User: How does a nanobody grip a surface where greasy helical side chains lie among lysines and polar loops, without burying a charge that has no partner? The target is the aminoglycoside N(3)-acetyltransferase of Campylobacter pinnipediorum.

Target sequence: MIVSYFVDSLKINKGDIILLTGDLTSLLLKIIQKNNNKKIIIKIINQIIDIIIKKIGKDGTLLIHAFNWDFCKGLAFDIKRSKCQTGILGKIALEREDFLRTQHPIYSFAVYGKYAYYLSNLNNKGSFSCDSPFGFLHKKNGKQIIIDMSLKDSFTFSHYVETINNVSYRFNKTFTALYTDIENKTEIRQYDMYVRNLELGVINNIEPLENIFIQNKAMCIDYFYGIKIRTVNLAMAFDIIENDIINNKAKNLYQIIKK

Starting nanobody: QVQLVESGGGLVQAGGSLRLSCAASGSSFRSQIMGWYRQAPGKQRELVAAITTSGNTNYADSVKGRFTISRDNAKNTVYLQMNSLKPGDTAVYYCNLLSPSGFELKLYWGQGTQVTVSS

This is the structural model for those sequences.
């Protein structure tokens, strides 16, 4: 019952394309009243996913971060077996038979719905390229729902905008490792990521974007029993970030921390 | 491995107070829930009070206004101040740690500490 009320508090419409992200700790605190074991918690998280899927309907699409950085270390990626390293939502989504995984070994997504097959067949070499799931979210006017997390910890989409605009404080880095595909065929593959220039001391600093997104109605904030929920229109966020890059020297995106 | 060490249980007269503490050792998690569940003989284990790393709390209706949970993040320790104790509060109290964030779901239980409230 409380799970249904929580999902009802999210800004979900039929046919929506949603990137769902967040930290479920505070929500689980509100829901777990009696027995507390892993089986019950997994059931609650699956109920959240099930209700969201019902609300978006047959024409909707759901994406969940399922990132894994092992490929950056030269470790093998196996699309059927490699873990999600970005939290319990992605982990549980990948274990579901109704979700597919996108192909990029670093910035992969668990995907469900109308565009799941299309997304699972994207073969983007770059993590944040125009042919990535981030590009899909931009072009299809997707929204990101962020449960109880700051933009700093959840808004990876900003790096797509940085990539499209070729910002000077990042550069493209190629990673090479073994890749096992859905047919269990293994080969050496190369994939790219647009990484921060660590030698210059670049750190992400997108906290200033919060007020800008709110003022321009690209983001709204709602509360469910004190749990903060951000909803971001990604096409509008793209335009705002692009304007900051072009006309404000990207001052709201990064800082340089000198030794 | 994470280890939960409970203390502070015992025998107390109705109307009295006890303070439980539970220290988590082994690792610190990015975001977690710690707290207490209790189990009386022949009853199911039930939530008493829990608190997140950020300070958000949840209390069972039967203990609201009488019990207070608090947390020292530097020591990774939670405290349960139990006031106005009733015989119905008699149970084994189990410390619990749940971390639903990160790479895997982590759930740990303490061995339990007896609280007995005499009439």
């Amino acid at each position: 019952m409380i799970v249904s009320y929580f999902v009802d508090s999210l800004k979900i419409n039929k046919g929506d394309i949603i990137l769902l992200t967040g930290d479920l700790t505070s929500l689980l605190l509100k829901i777990i009243q009696k027995n507390n074991n892993k089986k019950i918690i997994i059931k609650i998280i699956n109920q959240i996913i099930d209700i969201i899927i019902k609300k978006i309907g047959k024409d909707g699409t759901l994406l969940i971060h399922a990132f894994n950085w092992d490929f950056c270390k030269g470790l093998a990626f196996d699309i059927k077996r490699s873990k999600c390293q970005t939290g319990i939502l992605g982990k549980i989504a990948l274990e579901r038979e109704d979700f597919l995984r996108t192909q990029h070994p670093i910035y992969s997504f668990a995907v469900y719905g109308k565009y799941a097959y299309y997304l699972s067949n994207l073969n983007n070499k770059g993590s944040f390229s125009c042919d990535s799931p981030f590009g899909f979210l931009h072009k299809k006017n997707g929204k990101q729902i962020i449960i109880d997390m700051s933009l700093k910890d959840s808004f990876t989409f900003s790096h797509y905008v940085e990539t499209i605009n070729n910002v000077s404080y990042r550069f493209n880095k190629t990673f090479t490792a073994l890749y096992t595909d859905i047919e269990n065929k293994t080969e050496i593959r190369q994939y790219d990521m647009y990484v921060r220039n660590l030698e210059l001391g670049v750190i992400n600093n997108i906290e200033p974007l919060e007020n800008i997104f709110i003022q321009n109605k690209a983001m709204c904030i709602d509360y469910f029993y004190g749990i903060k929920i951000r909803t971001v229109n990604l096409a509008m966020a793209f335009d705002i970030i692009e304007n900051d890059i072009i006309n404000n020297k990207a001052k709201n995106l990064y800082q340089i921390i000198k030794k | 491995q994470v280890q939960l060490v409970e203390s502070g249980g015992g025998l107390v007269q109705a109307g009295g107070s006890l303070r439980l503490s539970c220290a988590a050792s082994g690792s610190s998690f990015r975001s977690q829930i710690m707290g207490w569940y209790r189990q009386a003989p022949g009853k199911q284990r039930e939530l008493v009070a829990a608190i997140t790393t950020s300070g958000n709390t949840n209390y069972a209706d039967s203990v609201k206004g009488r019990f207070t949970i608090s947390r020292d993040n530097a020591k990774n320790t939670v405290y349960l101040q139990m006031n106005s104790l009733k015989p119905g509060d008699t149970a084994v109290y189990y410390c619990n740690l749940l971390s639903p964030s990160g790479f895997e779901l982590k759930l740990y239980w303490g061995q339990g500490t007896q609280v007995t409230v005499s009439s």

Expert: In general, it has to match nonpolar shapes while giving polar groups a partner or access to water. All structures and binding changes here come from computation, not measurement. Numbering runs sequentially along each chain, without an antibody scheme. Swaps are always in the binder, and each candidate is built on and compared with the incumbent, the best design so far.

User: What does N56D+F103E do? N56 in CDR2 hydrogen-bonds to target S26, and F103 in CDR3 rests against target Q85.

Expert: The pair is predicted to be beneficial and becomes the incumbent. D56 keeps the S26 bond, while E103 hydrogen-bonds to Q85 and reaches target K83. Binder P100 also picks up target I88. An acid plausibly suits this lysine and amide better than a ring does, though neither swap is tested alone.

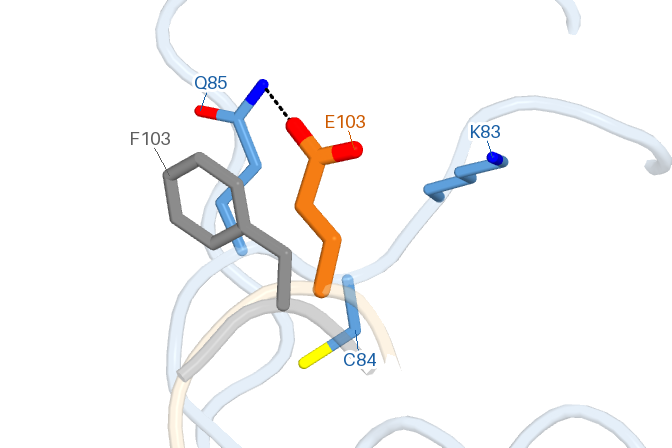
F103E beside target K83, C84 and Q85, with the old side chain gray, the new one orange and target residues blue. In every panel, a dashed line is a polar contact in that particular model; the text follows the consensus of the predictions, so the two can differ.

User: And I33M+S54Y? I33 in CDR1 sits on target T25, L28 and L29, while S54 in CDR2 only grazes target S26.

Expert: This candidate is far less likely to bind, by the model. No reliable pose emerges, so there are no contacts to read. Flexible methionine may fit the helix poorly, or tyrosine may crowd it.

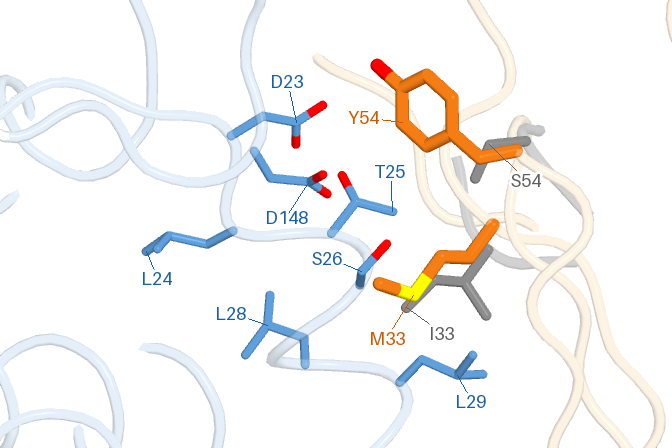
I33M+S54Y laid onto the incumbent's pose, near target T25, S26, L28 and L29.

User: How about I51Y+L107K? I51 in CDR2 brushes target L29, and L107 in CDR3 lies along target N36, N37 and K38.

Expert: The predicted effect is strongly negative, again without a dependable pose. A lysine beside target K38 could be repelled, and a bulky tyrosine could distort CDR2.

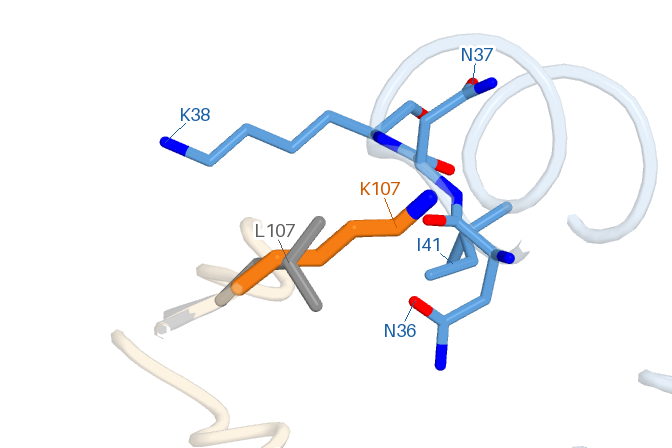
L107K overlaid on the incumbent's pose, with target N36, N37, K38 and I41.

User: What about S31R+T52I? S31 in CDR1 hydrogen-bonds to target D23 and touches T25, while T52 in CDR2 contacts target T25 and L29.

Expert: These are computed to be favorable, and both carry forward. R31 forms salt bridges with target D23 and D148 and hydrogen-bonds to S26. I52 covers T25, S26 and L29. Charge pairing and added nonpolar contact seem to outweigh losing the bond from binder D56 to S26 and the hold of binder P100 on I88.

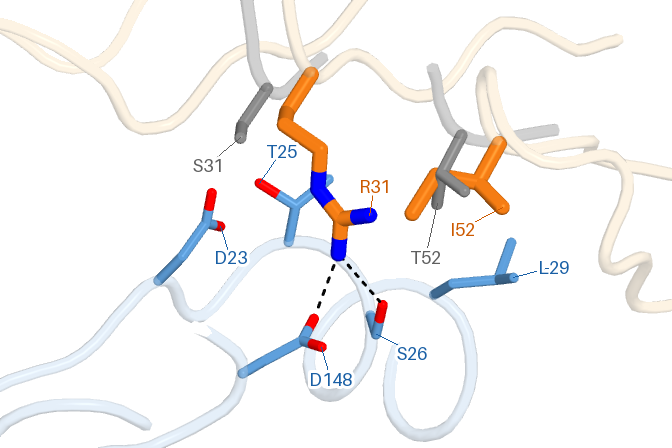
S31R+T52I with target D23, T25, S26, L29 and D148.

User: Consider S28K+L105F. S28 in CDR1 has no lasting contact. L105 in CDR3 leans on target K38 and I41, and its backbone hydrogen-bonds to K38.

Expert: That is predicted to be deleterious, so the incumbent stays. K28 finds no partner. F105 adds target I88 but drops the backbone bond, and binder E103 loses a salt bridge to target K83. In this version of the loop, the ring may cost more than it gains.

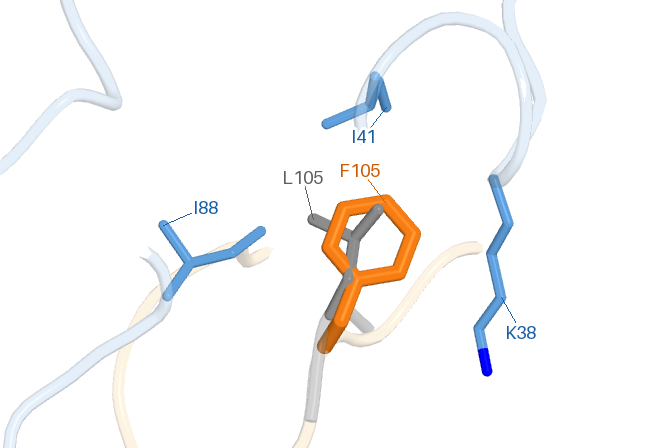
L105F with target K38, I41 and I88.

User: What happens with P100L+S101G+G102P in CDR3? P100 touches target T25 and L28, S101 has no steady partner, and G102 skims target G87 and I88.

Expert: The candidate is more likely to bind, by the model, and takes over. L100 keeps T25 and L28, G101 stays free, and P102 meets target Q85. Binder E103 gains a hydrogen bond to Q85, and L105 reaches I88. Moving the proline may seat the loop better, although binder R31 lets go of S26 and D148, and R30 loses a salt bridge to target D153.

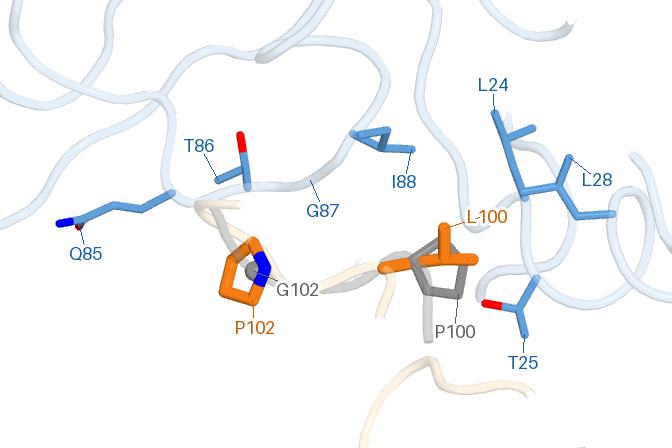
P100L+G102P with target T25, L28, Q85, G87 and I88.

User: How does I33T+L105F fare? I33 covers target T25, L28 and L29, and L105 now touches target K38, I41 and I88.

Expert: It is computed to be very unfavorable, and no pose is trustworthy. Threonine would put a hydroxyl against the target's leucines, a plausible cost, but its effect cannot be separated from the ring's.

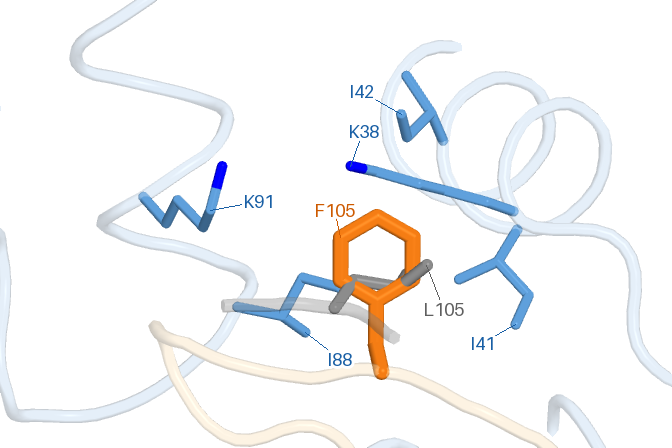
L105F among target K38, I41, I42, I88 and K91.

User: Take L98F+L105P+L107Y, all in CDR3. L98 meets target I41, L105 meets K38, I41 and I88, and L107 meets N36 and N37.

Expert: The predicted effect is steeply negative. Yet F98 adds target L28, P105 keeps the leucine's partners, and Y107 reaches I41 and hydrogen-bonds to N36. Meanwhile, binder Y37 and N96 lose N36, and I33 loses L28. The new rings may displace established contacts, so touching more residues need not mean fitting better.

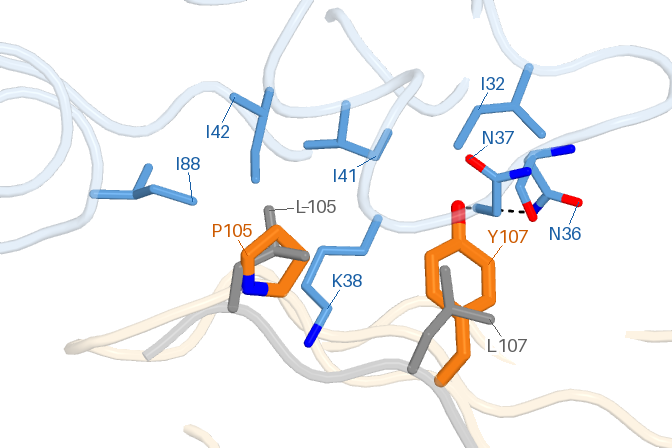
L105P+L107Y with target N36, N37, K38, I41 and I88.

User: And A50L+L107T? A50 in CDR2 scarcely reaches target L29, while L107 rests on target N36 and N37.

Expert: This is predicted to be neutral, and neither swap is kept. L50 contacts target L29 and I32, and T107 hydrogen-bonds to the N36 backbone. However, binder E103 releases Q85 and L105 releases I88, so gains and losses may cancel.

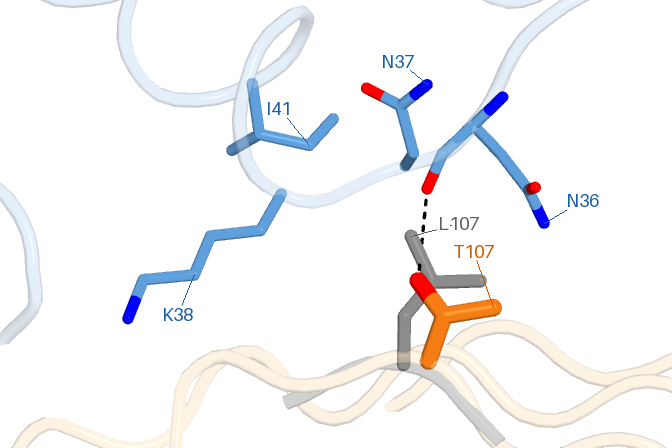
L107T with target N36, N37, K38 and I41.

User: What of L98P+L100S? L98 sits against target I41, and L100 against target T25 and L28.

Expert: By the model, it is much less likely to bind, with no credible pose. Both swaps remove nonpolar bulk facing the helices, and proline may also bend CDR3 awkwardly at 98.

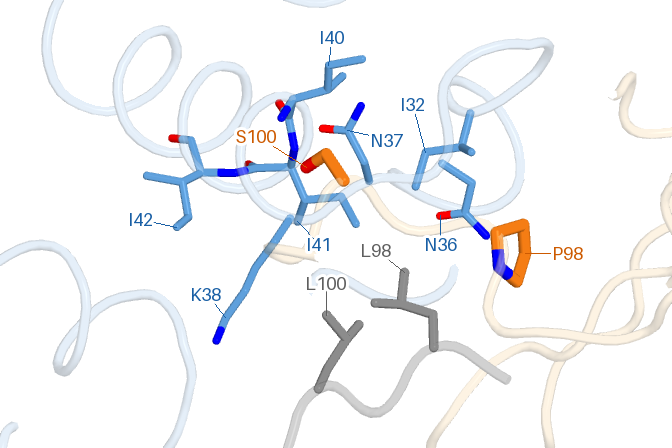
L98P+L100S placed on the incumbent's pose, near target I32, K38, I41 and I42.

User: How does D56I+E103Y compare? D56 now hardly touches target S26 and L29, while E103 lies against target Q85 and hydrogen-bonds to it.

Expert: It is computed to be highly unfavorable. I56 gains packing on L29, and binder R30 regains D153, but Y103 touches Q85 without the hydrogen bond. This fits a preference for glutamate over a ring at 103, although 56 changes in both comparisons.

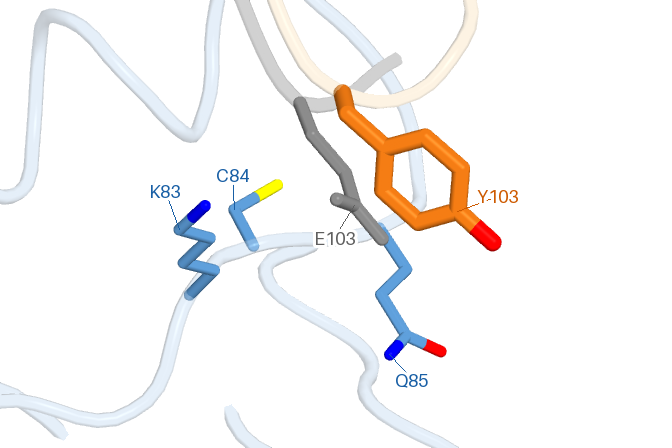
E103Y with target K83, C84 and Q85.

User: What about S99E+E104D in CDR3? S99 makes no regular contact, and E104 only just reaches target K91.

Expert: The predicted effect is positive, making this the incumbent. D104 settles against K91 in a salt bridge, and framework W109 touches target N36. The shorter acid probably places its charge better. E99 has no steady partner, so its share is unclear.

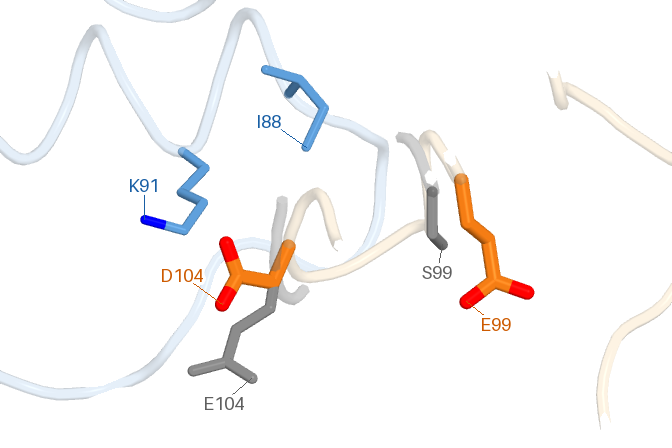
S99E+E104D with target I88 and K91.

User: Now N96I+E103R+D104S, also in CDR3. N96 hydrogen-bonds to target N36, E103 engages target K83 and Q85, and D104 pairs with target K91.

Expert: These are predicted to be severely deleterious, and no convincing pose remains. The likely trouble is that isoleucine cannot replace the N36 bond, while both acids vanish and an arginine arrives beside target lysines.

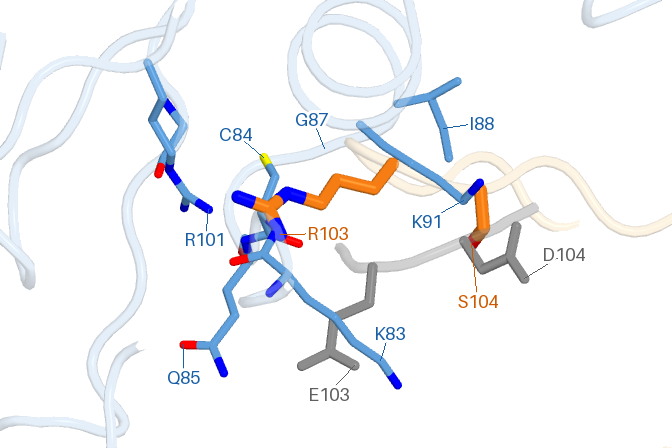
E103R+D104S superimposed on the incumbent's pose, with target K83, Q85, I88 and K91.

User: What does R30P+L105F give? R30 in CDR1 has no stable partner now. L105 contacts target K38, I41 and I88, with a backbone bond to K38.

Expert: It is about as likely to bind as the incumbent, by the model, and is not adopted. P30 makes no steady contact. F105 keeps the backbone bond and extends to target I42 and K91, but framework Y37 loses its hydrogen bond to target N36, perhaps offsetting the gain.

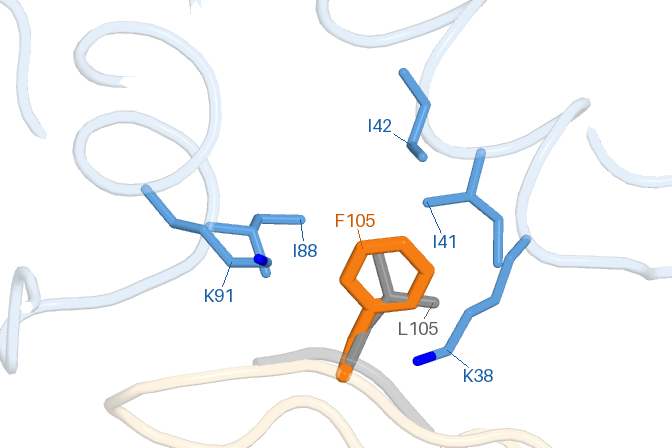
L105F against target K38, I41, I42, I88 and K91.

User: And R31G+I33L+D104N? R31 pairs with target D23, I33 covers target T25, L28 and L29, and D104 pairs with target K91.

Expert: The outcome is computed to be sharply unfavorable. G31 offers just a backbone bond to T25, L33 loses T25, and N104 barely reaches K91. Removing the salt bridges probably matters, and leucine's different branching may add to the cost.

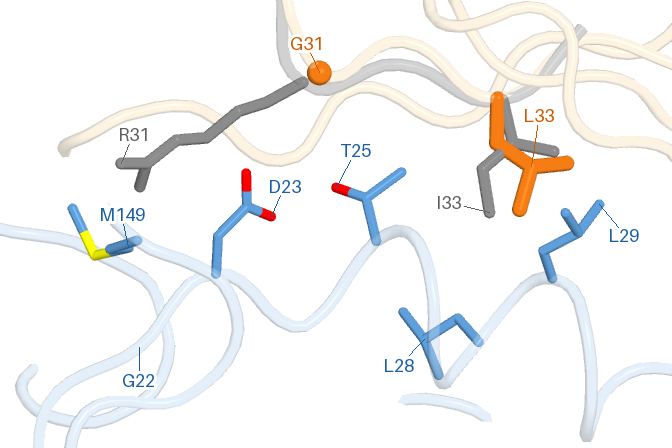
R31G+I33L with target D23, T25, L28 and L29.

User: How about S28K+T53I+L105F? Neither S28 nor T53, in CDR2, holds the target steadily. L105 touches target K38, I41 and I88 and has its backbone bond to K38.

Expert: This combination is predicted to be beneficial and replaces the incumbent. F105 gives up the backbone bond but spans K38, I41, I42, I88 and K91. Binder P102, E103 and L107 gain packing on Q85, K83 and K38, respectively. K28 and I53 remain out of contact. Since S28K+L105F was unfavorable earlier, the difference presumably lies in the remodelled CDR3 or T53I, and the contacts cannot settle which.

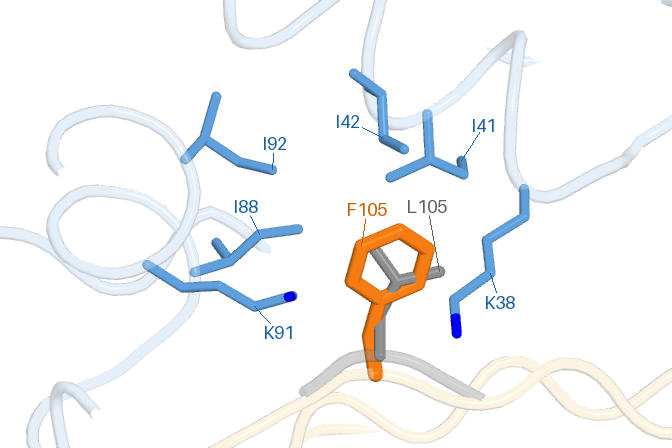
L105F surrounded by target K38, I41, I42, I88, K91 and I92.

User: Which design comes out best overall?

Expert: That one, which is far more likely to bind than the start, by the model, and has a confidently predicted interface. It carries S28K+S31R+T52I+T53I+N56D+S99E+P100L+S101G+G102P+F103E+E104D+L105F.

Final sequence: QVQLVESGGGLVQAGGSLRLSCAASGSKFRRQIMGWYRQAPGKQRELVAAIIISGDTNYADSVKGRFTISRDNAKNTVYLQMNSLKPGDTAVYYCNLLELGPEDFKLYWGQGTQVTVSS

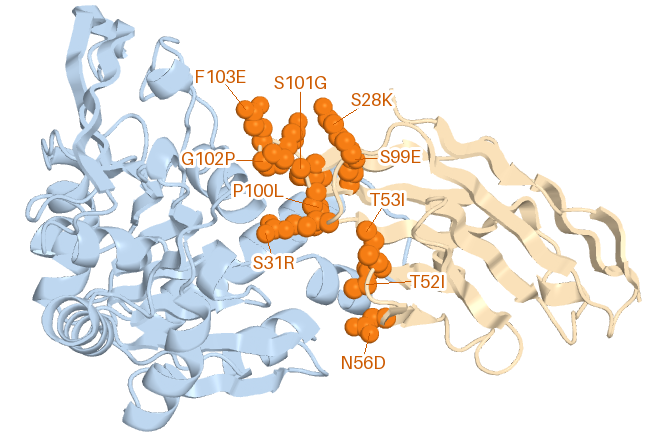
The whole final complex, with the target pale blue, the binder pale orange and side chains that differ from the start as orange spheres.

User: So what does this target want from a binder?

Expert: The predictions favor a nonpolar center edged with matched charges. Binder I33, I52 and L100 cover the helix bearing target T25, L28 and L29, and L98 meets target I41. Phenylalanine at 105 can bridge target I41, I42 and I88, but its value depends on the accompanying swaps.

Around that center, they favor arginine at 31 for target D23, glutamate at 103 for K83 and Q85, and aspartate at 104 for K38 and K91. Binder P102 lies along target Q85 to G87. Binder N58 and framework L47 hydrogen-bond to the target backbone at L29 and Q33, while N96, Y37, L107 and W109 hold target N36.

They argue against replacing I33, stripping nonpolar bulk from 98 and 100, removing the paired charges, placing positive side chains at 103 or 107, or crowding rings into 98 and 107. Because every swap comes with others, each single-position preference remains an inference.